Side-chain replacements in a minibinder against a transcriptional regulator from Alphaproteobacteria

Target sequence, possibly one domain of the full protein: MKIQIERMQDAADRACELLKAMANRHRLLILCQLVQGERSVGELAEFLGIRDSAVSQHLTLLRKDGLVSARRDGQTIWYSIASAEARALLSTLYDVFCEPAPRRGAAPKGKITPRSRRRLERDR

Starting minibinder, 65 residues: RSKEEREEWFNENYMEIYDAIAKAAETGGTASEYSDEEFDDFEAFTKEYENYFLLDKIEEVRKRR

The two are predicted to dock like this:
Amino acid sequence: MKIQIERMQDAADRACELLKAMANRHRLLILCQLVQGERSVGELAEFLGIRDSAVSQHLTLLRKDGLVSARRDGQTIWYSIASAEARALLSTLYDVFCEPAPRRGAAPKGKITPRSRRRLERDR
Amino acid sequence: RSKEEREEWFNENYMEIYDAIAKAAETGGTASEYSDEEFDDFEAFTKEYENYFLLDKIEEVRKRR
Repeated sequence: MKIQIERMQDAADRACELLKAMANRHRLLILCQLVQGERSVGELAEFLGIRDSAVSQHLTLLRKDGLVSARRDGQTIWYSIASAEARALLSTLYDVFCEPAPRRGAAPKGKITPRSRRRLERDR
Repeated sequence: RSKEEREEWFNENYMEIYDAIAKAAETGGTASEYSDEEFDDFEAFTKEYENYFLLDKIEEVRKRR
């Protein structure tokens, strides 16, 4: 059926766009955090051990591509997953790569600490 | 200009330059409002951030410049 072929070609284009937006280690980790709940730039930067400006740039890319959205609540901007496709794909990736064994350091490292300067060298 | 200053320029101007490159890719244009140096810097940081969708658009526009 000709109509199904055109839908499959459009779906492939959309899937490629999603995959390209996710094809970065920091963006994948950002998205994994956002699946669990809303996060601010500062929280994501603390978790990843990288500069706020780098997290902001990744979030800008993800927002432009429709994967995340921003919500203002007072003086804080909260980011969240905005793509059902991204959420479903992240769930599948977790099941495939994390199901047999947890990642090294599986315990959460979500403590907020002002000592992130030494982590900048590890991230670069 | 230092790499830090060029990266700050990239971050501050990302959306505007992205839109200009996307428009040029669609219309057969060259994004000539940006110098070759600005275009090269934008491409370099786009590679650093691994924005592969935008890199495809940059490649299309670069072929015309």

The site was mostly helical. One side comprised target Glu17, Lys20, Ala21 and Arg27, with Ala23 and Asn24 in a loop, and the other ran from target Ala54 to Asp65. All structures and outcomes below were computed, and none rests on a binding measurement.

In the starting model, binder helix 1 lay along target Gln57, Thr60 and Lys64, where binder Asp19 formed a salt bridge. The end of helix 2 and the following loop met target Asn24, Arg27, Ala54, Gln57, His58 and Leu61. Helix 3 covered target Glu17, Lys20 and Ala23, with a salt bridge from binder Asp56 to target Lys20. Each variant was made from, and compared with, the parent, meaning the best design up to that point. Replacements always refer to the binder.

1. Y49D came out behind in the prediction. Binder Tyr49, at the end of helix 2, had rested against target Ala54, Gln57 and His58 while its backbone formed a hydrogen bond with target Arg27. With aspartate there, the binder could not be placed reliably. A short, charged side chain probably could not cover the surface that the ring had covered.

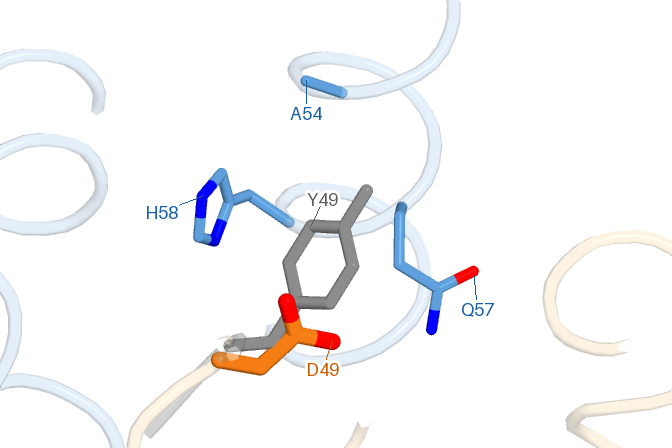
Y49D laid onto the parent's pose near target Ala54, Gln57 and His58, with the old side chain gray, the new one orange and target residues blue. Dashes in these pictures mark polar contacts in a single prediction; only those that persist from model to model count as bonds in the text.

2. For Y49Q+E50A, the predicted effect was negative. The pair removed the ring at position 49 and the carboxylate of binder Glu50, a loop residue that had hydrogen-bonded to target Asn24 and, through the backbone, to target Arg27. No dependable arrangement of the complex emerged. Glutamine lacks a broad aromatic face and alanine has no side-chain hydrogen-bonding group, so either could have been responsible.

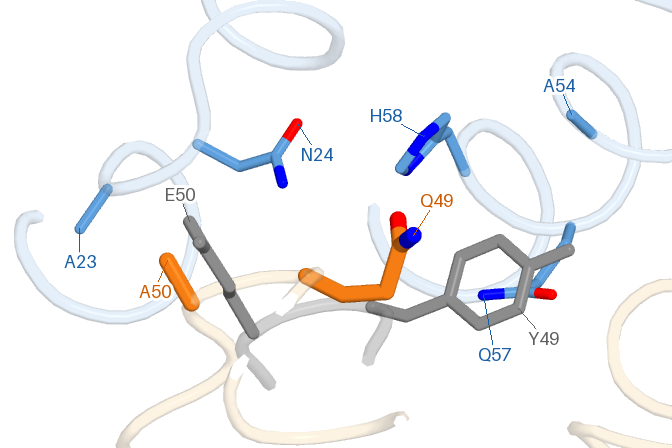
Y49Q+E50A with target Ala23, Asn24, Ala54, Gln57 and His58.

3. N51Y was expected to be a weaker binder. Binder Asn51, in the loop between helices 2 and 3, had touched target Leu61, whereas the variant's position on the target was uncertain. Although an aromatic ring can pair well with leucine, this loop position may have needed the particular size and polarity of asparagine.

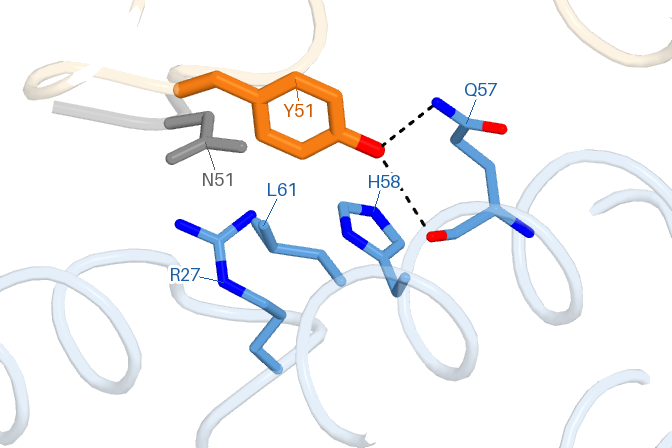
N51Y with target Arg27, Gln57, His58 and Leu61.

4. Y14E+Y49K was predicted to be damaging. Binder Tyr14 in helix 1 had leaned on target Gln57 and Thr60, and Tyr49 had met the same glutamine from helix 2. Exchanging both rings for flexible, charged side chains left no well-defined complex. Lost packing was a plausible cause, and lysine may also have been unwelcome near target Arg27, but the two replacements could not be judged separately.

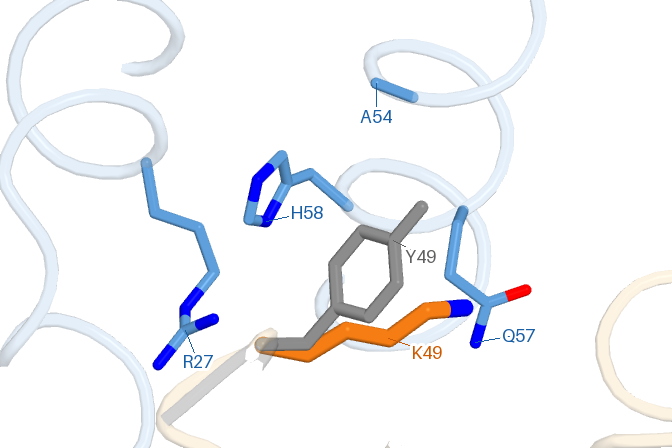
Y49K, from the double variant laid onto the parent's pose, with target Arg27, Ala54, Gln57 and His58.

5. The predicted effect of K47E was negative. Binder Lys47 in helix 2 had no persistent contact with the target, yet reversing its charge made the docking unreliable. The contacts did not explain this result. One possibility was an effect on the binder itself, which was already rich in acidic residues.

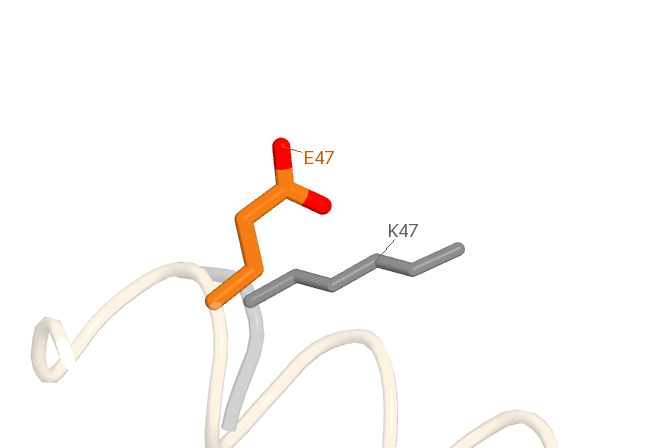
K47E laid onto the parent's pose, with no target residue near enough to be drawn.

6. N51P came out behind the parent in the prediction. The contact between binder Asn51 and target Leu61 gave way to an unresolved binding mode. Proline restricts the backbone and lacks an amide hydrogen, so it may have distorted the loop that presented Glu50 to the target. Together with variant 3, this suggested that a more hydrophobic residue beside target Leu61 was not sufficient.

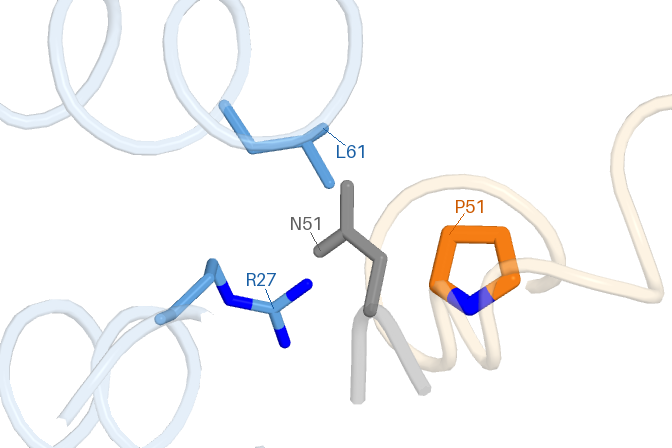
N51P with target Arg27 and Leu61.

7. F10L+E50Q was expected to bind more weakly. Binder Phe10 in helix 1 had lain against target Gln57, and Glu50 had hydrogen-bonded to target Asn24 and Arg27. Both replacements were conservative, since leucine stays hydrophobic and glutamine keeps the length of glutamate without its charge. Even so, the model did not settle on a trustworthy placement, and neither change could be singled out.

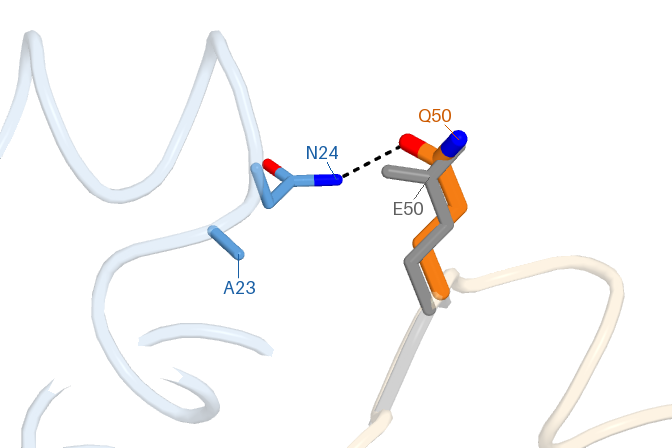
E50Q, from the double variant, with target Ala23 and Asn24.

8. With M15L+N51D, the prediction was for a weaker binder. Binder Met15 in helix 1 had contacted target Thr60 and Lys64, and Asn51 had contacted target Leu61. None of these contacts could be established for the variant. Aspartate keeps the shape of asparagine but would put a charge beside a hydrophobic residue, while branched leucine has less reach than methionine. Either might have spoiled the fit.

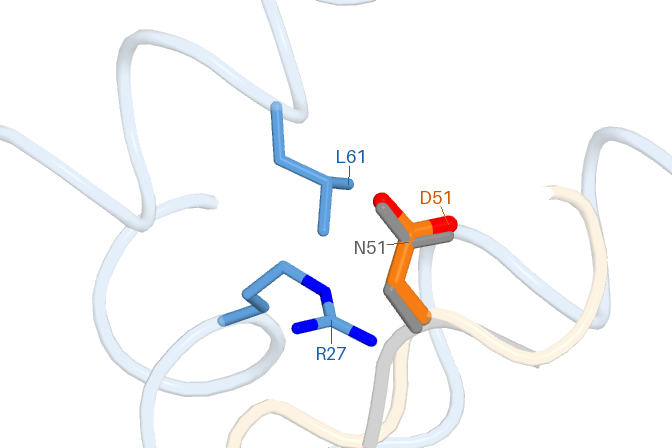
N51D, from the double variant laid onto the parent's pose, with target Arg27 and Leu61.

9. N11H+E50M was predicted to be damaging. Binder Asn11 in helix 1 had sat against target Gln57, while Glu50 had linked the loop to target Asn24 and Arg27. The variant had no convincing bound geometry. Methionine is a poor substitute for a carboxylate as a hydrogen-bond acceptor, and histidine is bulkier than asparagine, but their shares in the outcome were unknown.

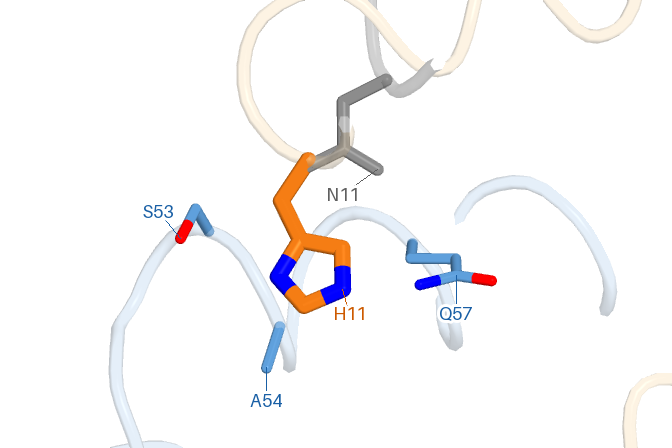
N11H, from the double variant, with target Ser53, Ala54 and Gln57.

10. Y52E had a negative predicted effect. The ring of binder Tyr52 in helix 3 had covered target Lys20 and Ala23. Glutamate might in principle have paired with that lysine, but no secure docking was found. This patch seemed to favor a ring lying over the lysine's hydrocarbon chain and the alanine methyl, particularly as binder Asp56 already supplied a countercharge.

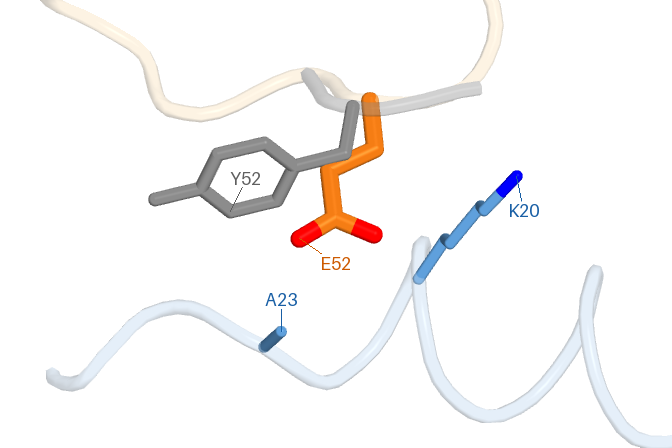
Y52E laid onto the parent's pose, with target Lys20 and Ala23.

11. E4D was predicted to be tolerated, finishing about level with the parent. Binder Glu4, near the start of helix 1, had only grazed target Arg51, whereas Asp4 formed a salt bridge with it. An ion pair at the edge of an interface competes with water and often adds little, which may explain the neutral result. The replacement was not carried forward.

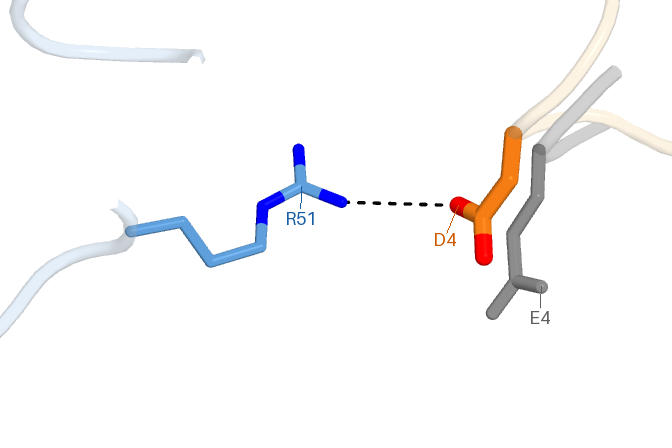
E4D with target Arg51.

12. Y14S+Y18E came out behind in the prediction. These binder tyrosines lay one turn apart in helix 1, Tyr14 against target Gln57 and Thr60, and Tyr18 against target Lys64. Without them, the binder's location was poorly determined. Glutamate offered a charge complementary to the lysine, so the loss of bulk at position 14 was a reasonable suspect, although this pair could not establish it.

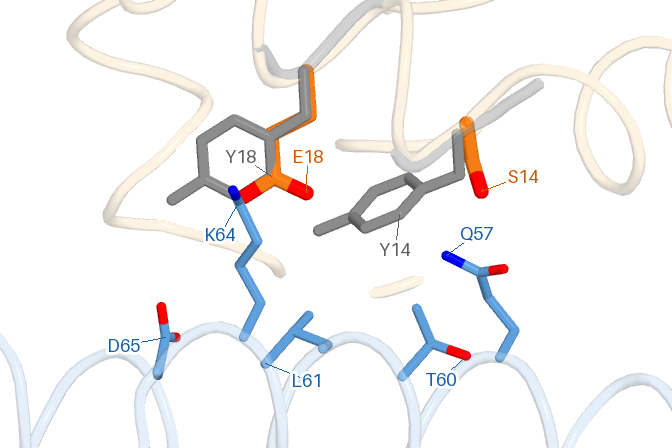
Y14S+Y18E laid onto the parent's pose, with target Gln57, Thr60, Leu61, Lys64 and Asp65.

13. E50L was expected to be a weaker binder. The hydrogen bonds from binder Glu50 to target Asn24 and Arg27 were replaced by no reliably modelled interface. Leucine retains the backbone groups but has no polar side chain to offer the asparagine. As the only variant to change position 50 alone, it gave the clearest indication that glutamate suited this site, consistent with variants 2, 7 and 9.

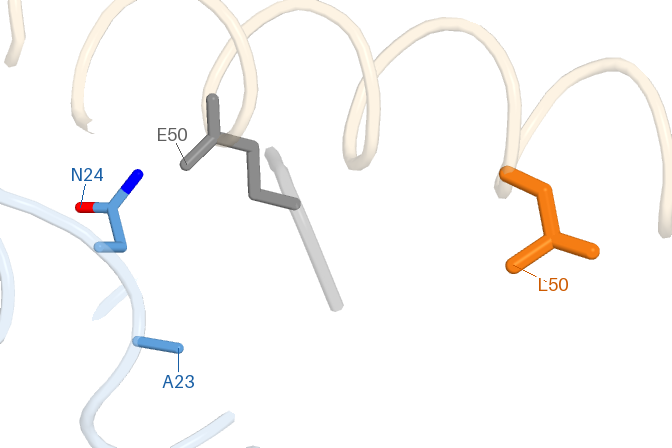
E50L with target Ala23 and Asn24.

14. Y14F+F53N came out ahead in the prediction. Binder Phe14 kept a ring against target Thr60 but lost the contact with target Gln57, as did binder Phe10. In helix 3, Phe53 had simply rested on target Glu17 and Lys20. Asn53 preserved both contacts and added hydrogen bonds to the backbone of target Glu17 and to target Asp65, which also gained a hydrogen bond from binder Tyr18. A small neutral amide appeared well matched to these polar surroundings, but neither replacement was tested alone. The variant became the parent.

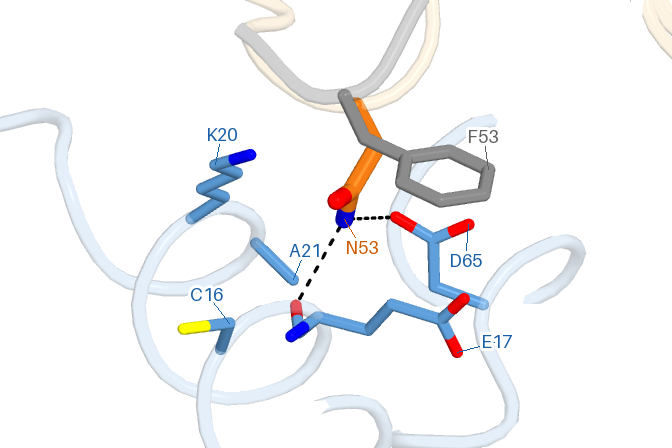
F53N, from the double variant, with target Cys16, Glu17, Lys20, Ala21 and Asp65.

15. Y18D was predicted to be advantageous. Binder Tyr18 had contacted target Lys64 and hydrogen-bonded to target Asp65. Asp18 gave up that hydrogen bond but stayed against the lysine and formed a salt bridge with it, alongside the one from binder Asp19. Charge pairing here was apparently worth more than the ring and its hydroxyl. The different result of variant 12 could have reflected its serine at position 14 or the extra length of glutamate. Y18D was carried forward.

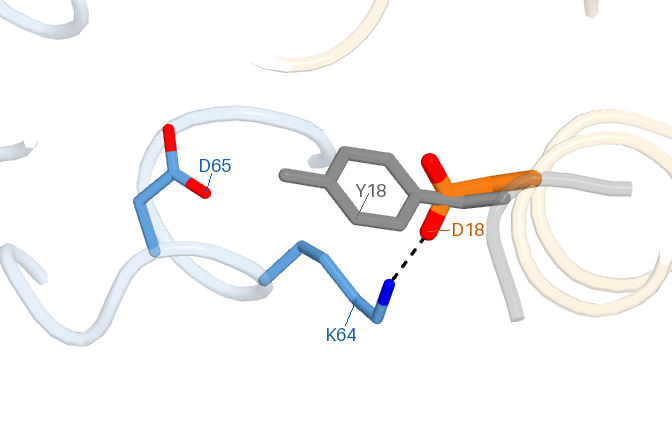
Y18D with target Lys64 and Asp65.

16. For Y49W, the predicted effect was positive. Binder Trp49 kept the tyrosine's contacts with target Ala54, Gln57 and His58 and the backbone hydrogen bond to target Arg27. Elsewhere, binder Asn11 gained a hydrogen bond to target Gln57. The larger indole probably covered the same patch more fully, in keeping with the setbacks in the variants that placed aspartate, glutamine or lysine there. This design became the parent.

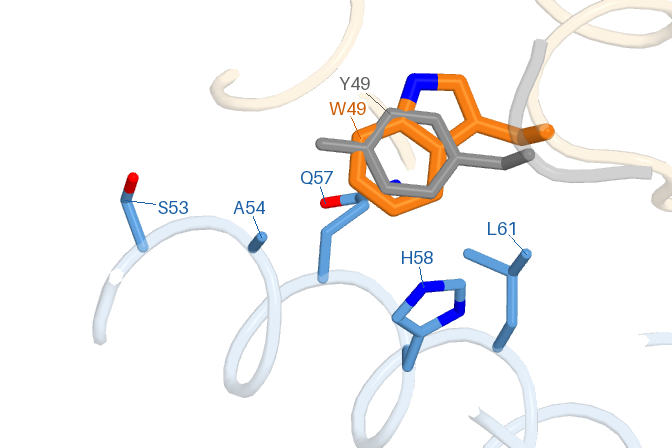
Y49W with target Ser53, Ala54, Gln57, His58 and Leu61.

17. W49Y+N53E came out far behind in the prediction. Binder Tyr49 kept the same partners as tryptophan, but Glu53 lost the asparagine's hydrogen bonds and brought a negative charge close to target Glu17. The binder shifted: its Glu7 formed a salt bridge with target Arg51, its Phe14 reached target Gln57, and its Met15 left target Lys64. Undoing Y49W presumably cost something, and charge repulsion probably deepened the loss. The parent was retained.

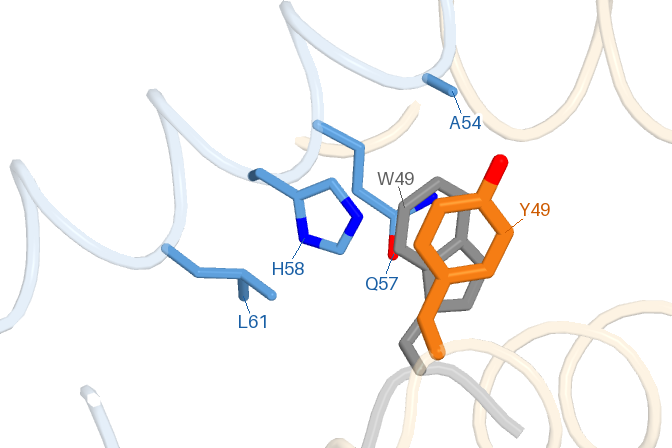
W49Y, from the double variant, with target Ala54, Gln57, His58 and Leu61.

The best design overall was variant 16, carrying Y14F+Y18D+Y49W+F53N. It came out far ahead of the starting design in the prediction, and its interface was modelled with confidence.

Final sequence: RSKEEREEWFNENFMEIDDAIAKAAETGGTASEYSDEEFDDFEAFTKEWENYNLLDKIEEVRKRR

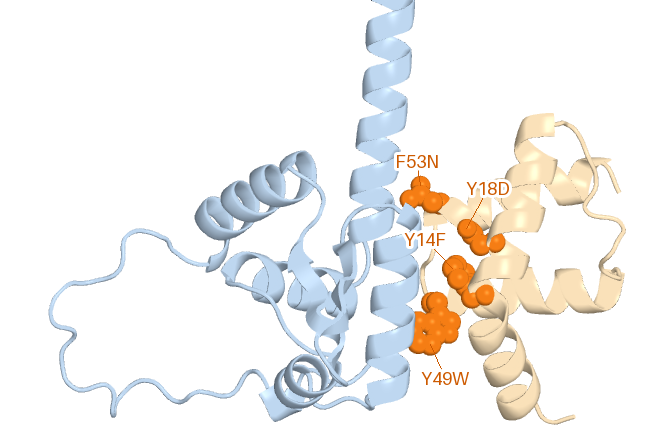
The final complex, with the target pale blue, the binder pale orange and side chains that differ from the start as orange spheres.

The predictions favored a large aromatic residue, preferably tryptophan, at binder position 49, over target Ala54, Gln57 and His58, and a tyrosine at position 52, over target Lys20 and Ala23. In the loop between them, they favored keeping Glu50 for its hydrogen bonds to target Asn24 and Arg27, and Asn51 beside target Leu61. The best model also placed binder Phe14 against target Thr60, Leu61 and Lys64, supported by binder Met15 and by binder Asn11 at target Gln57, although these positions were never varied alone.

Acidic residues were favored where they met the target's lysines, with binder Asp18 and Asp19 at Lys64 and binder Asp56 at Lys20. Position 53, between target Glu17 and Asp65, appeared to suit a neutral hydrogen-bonding amide rather than another acid. The predictions argued against trading the rings at positions 49 and 52 for charged side chains, putting leucine at 50, putting tyrosine or proline at 51, or reversing the charge of binder Lys47, while a peripheral salt bridge to target Arg51 brought no clear predicted benefit.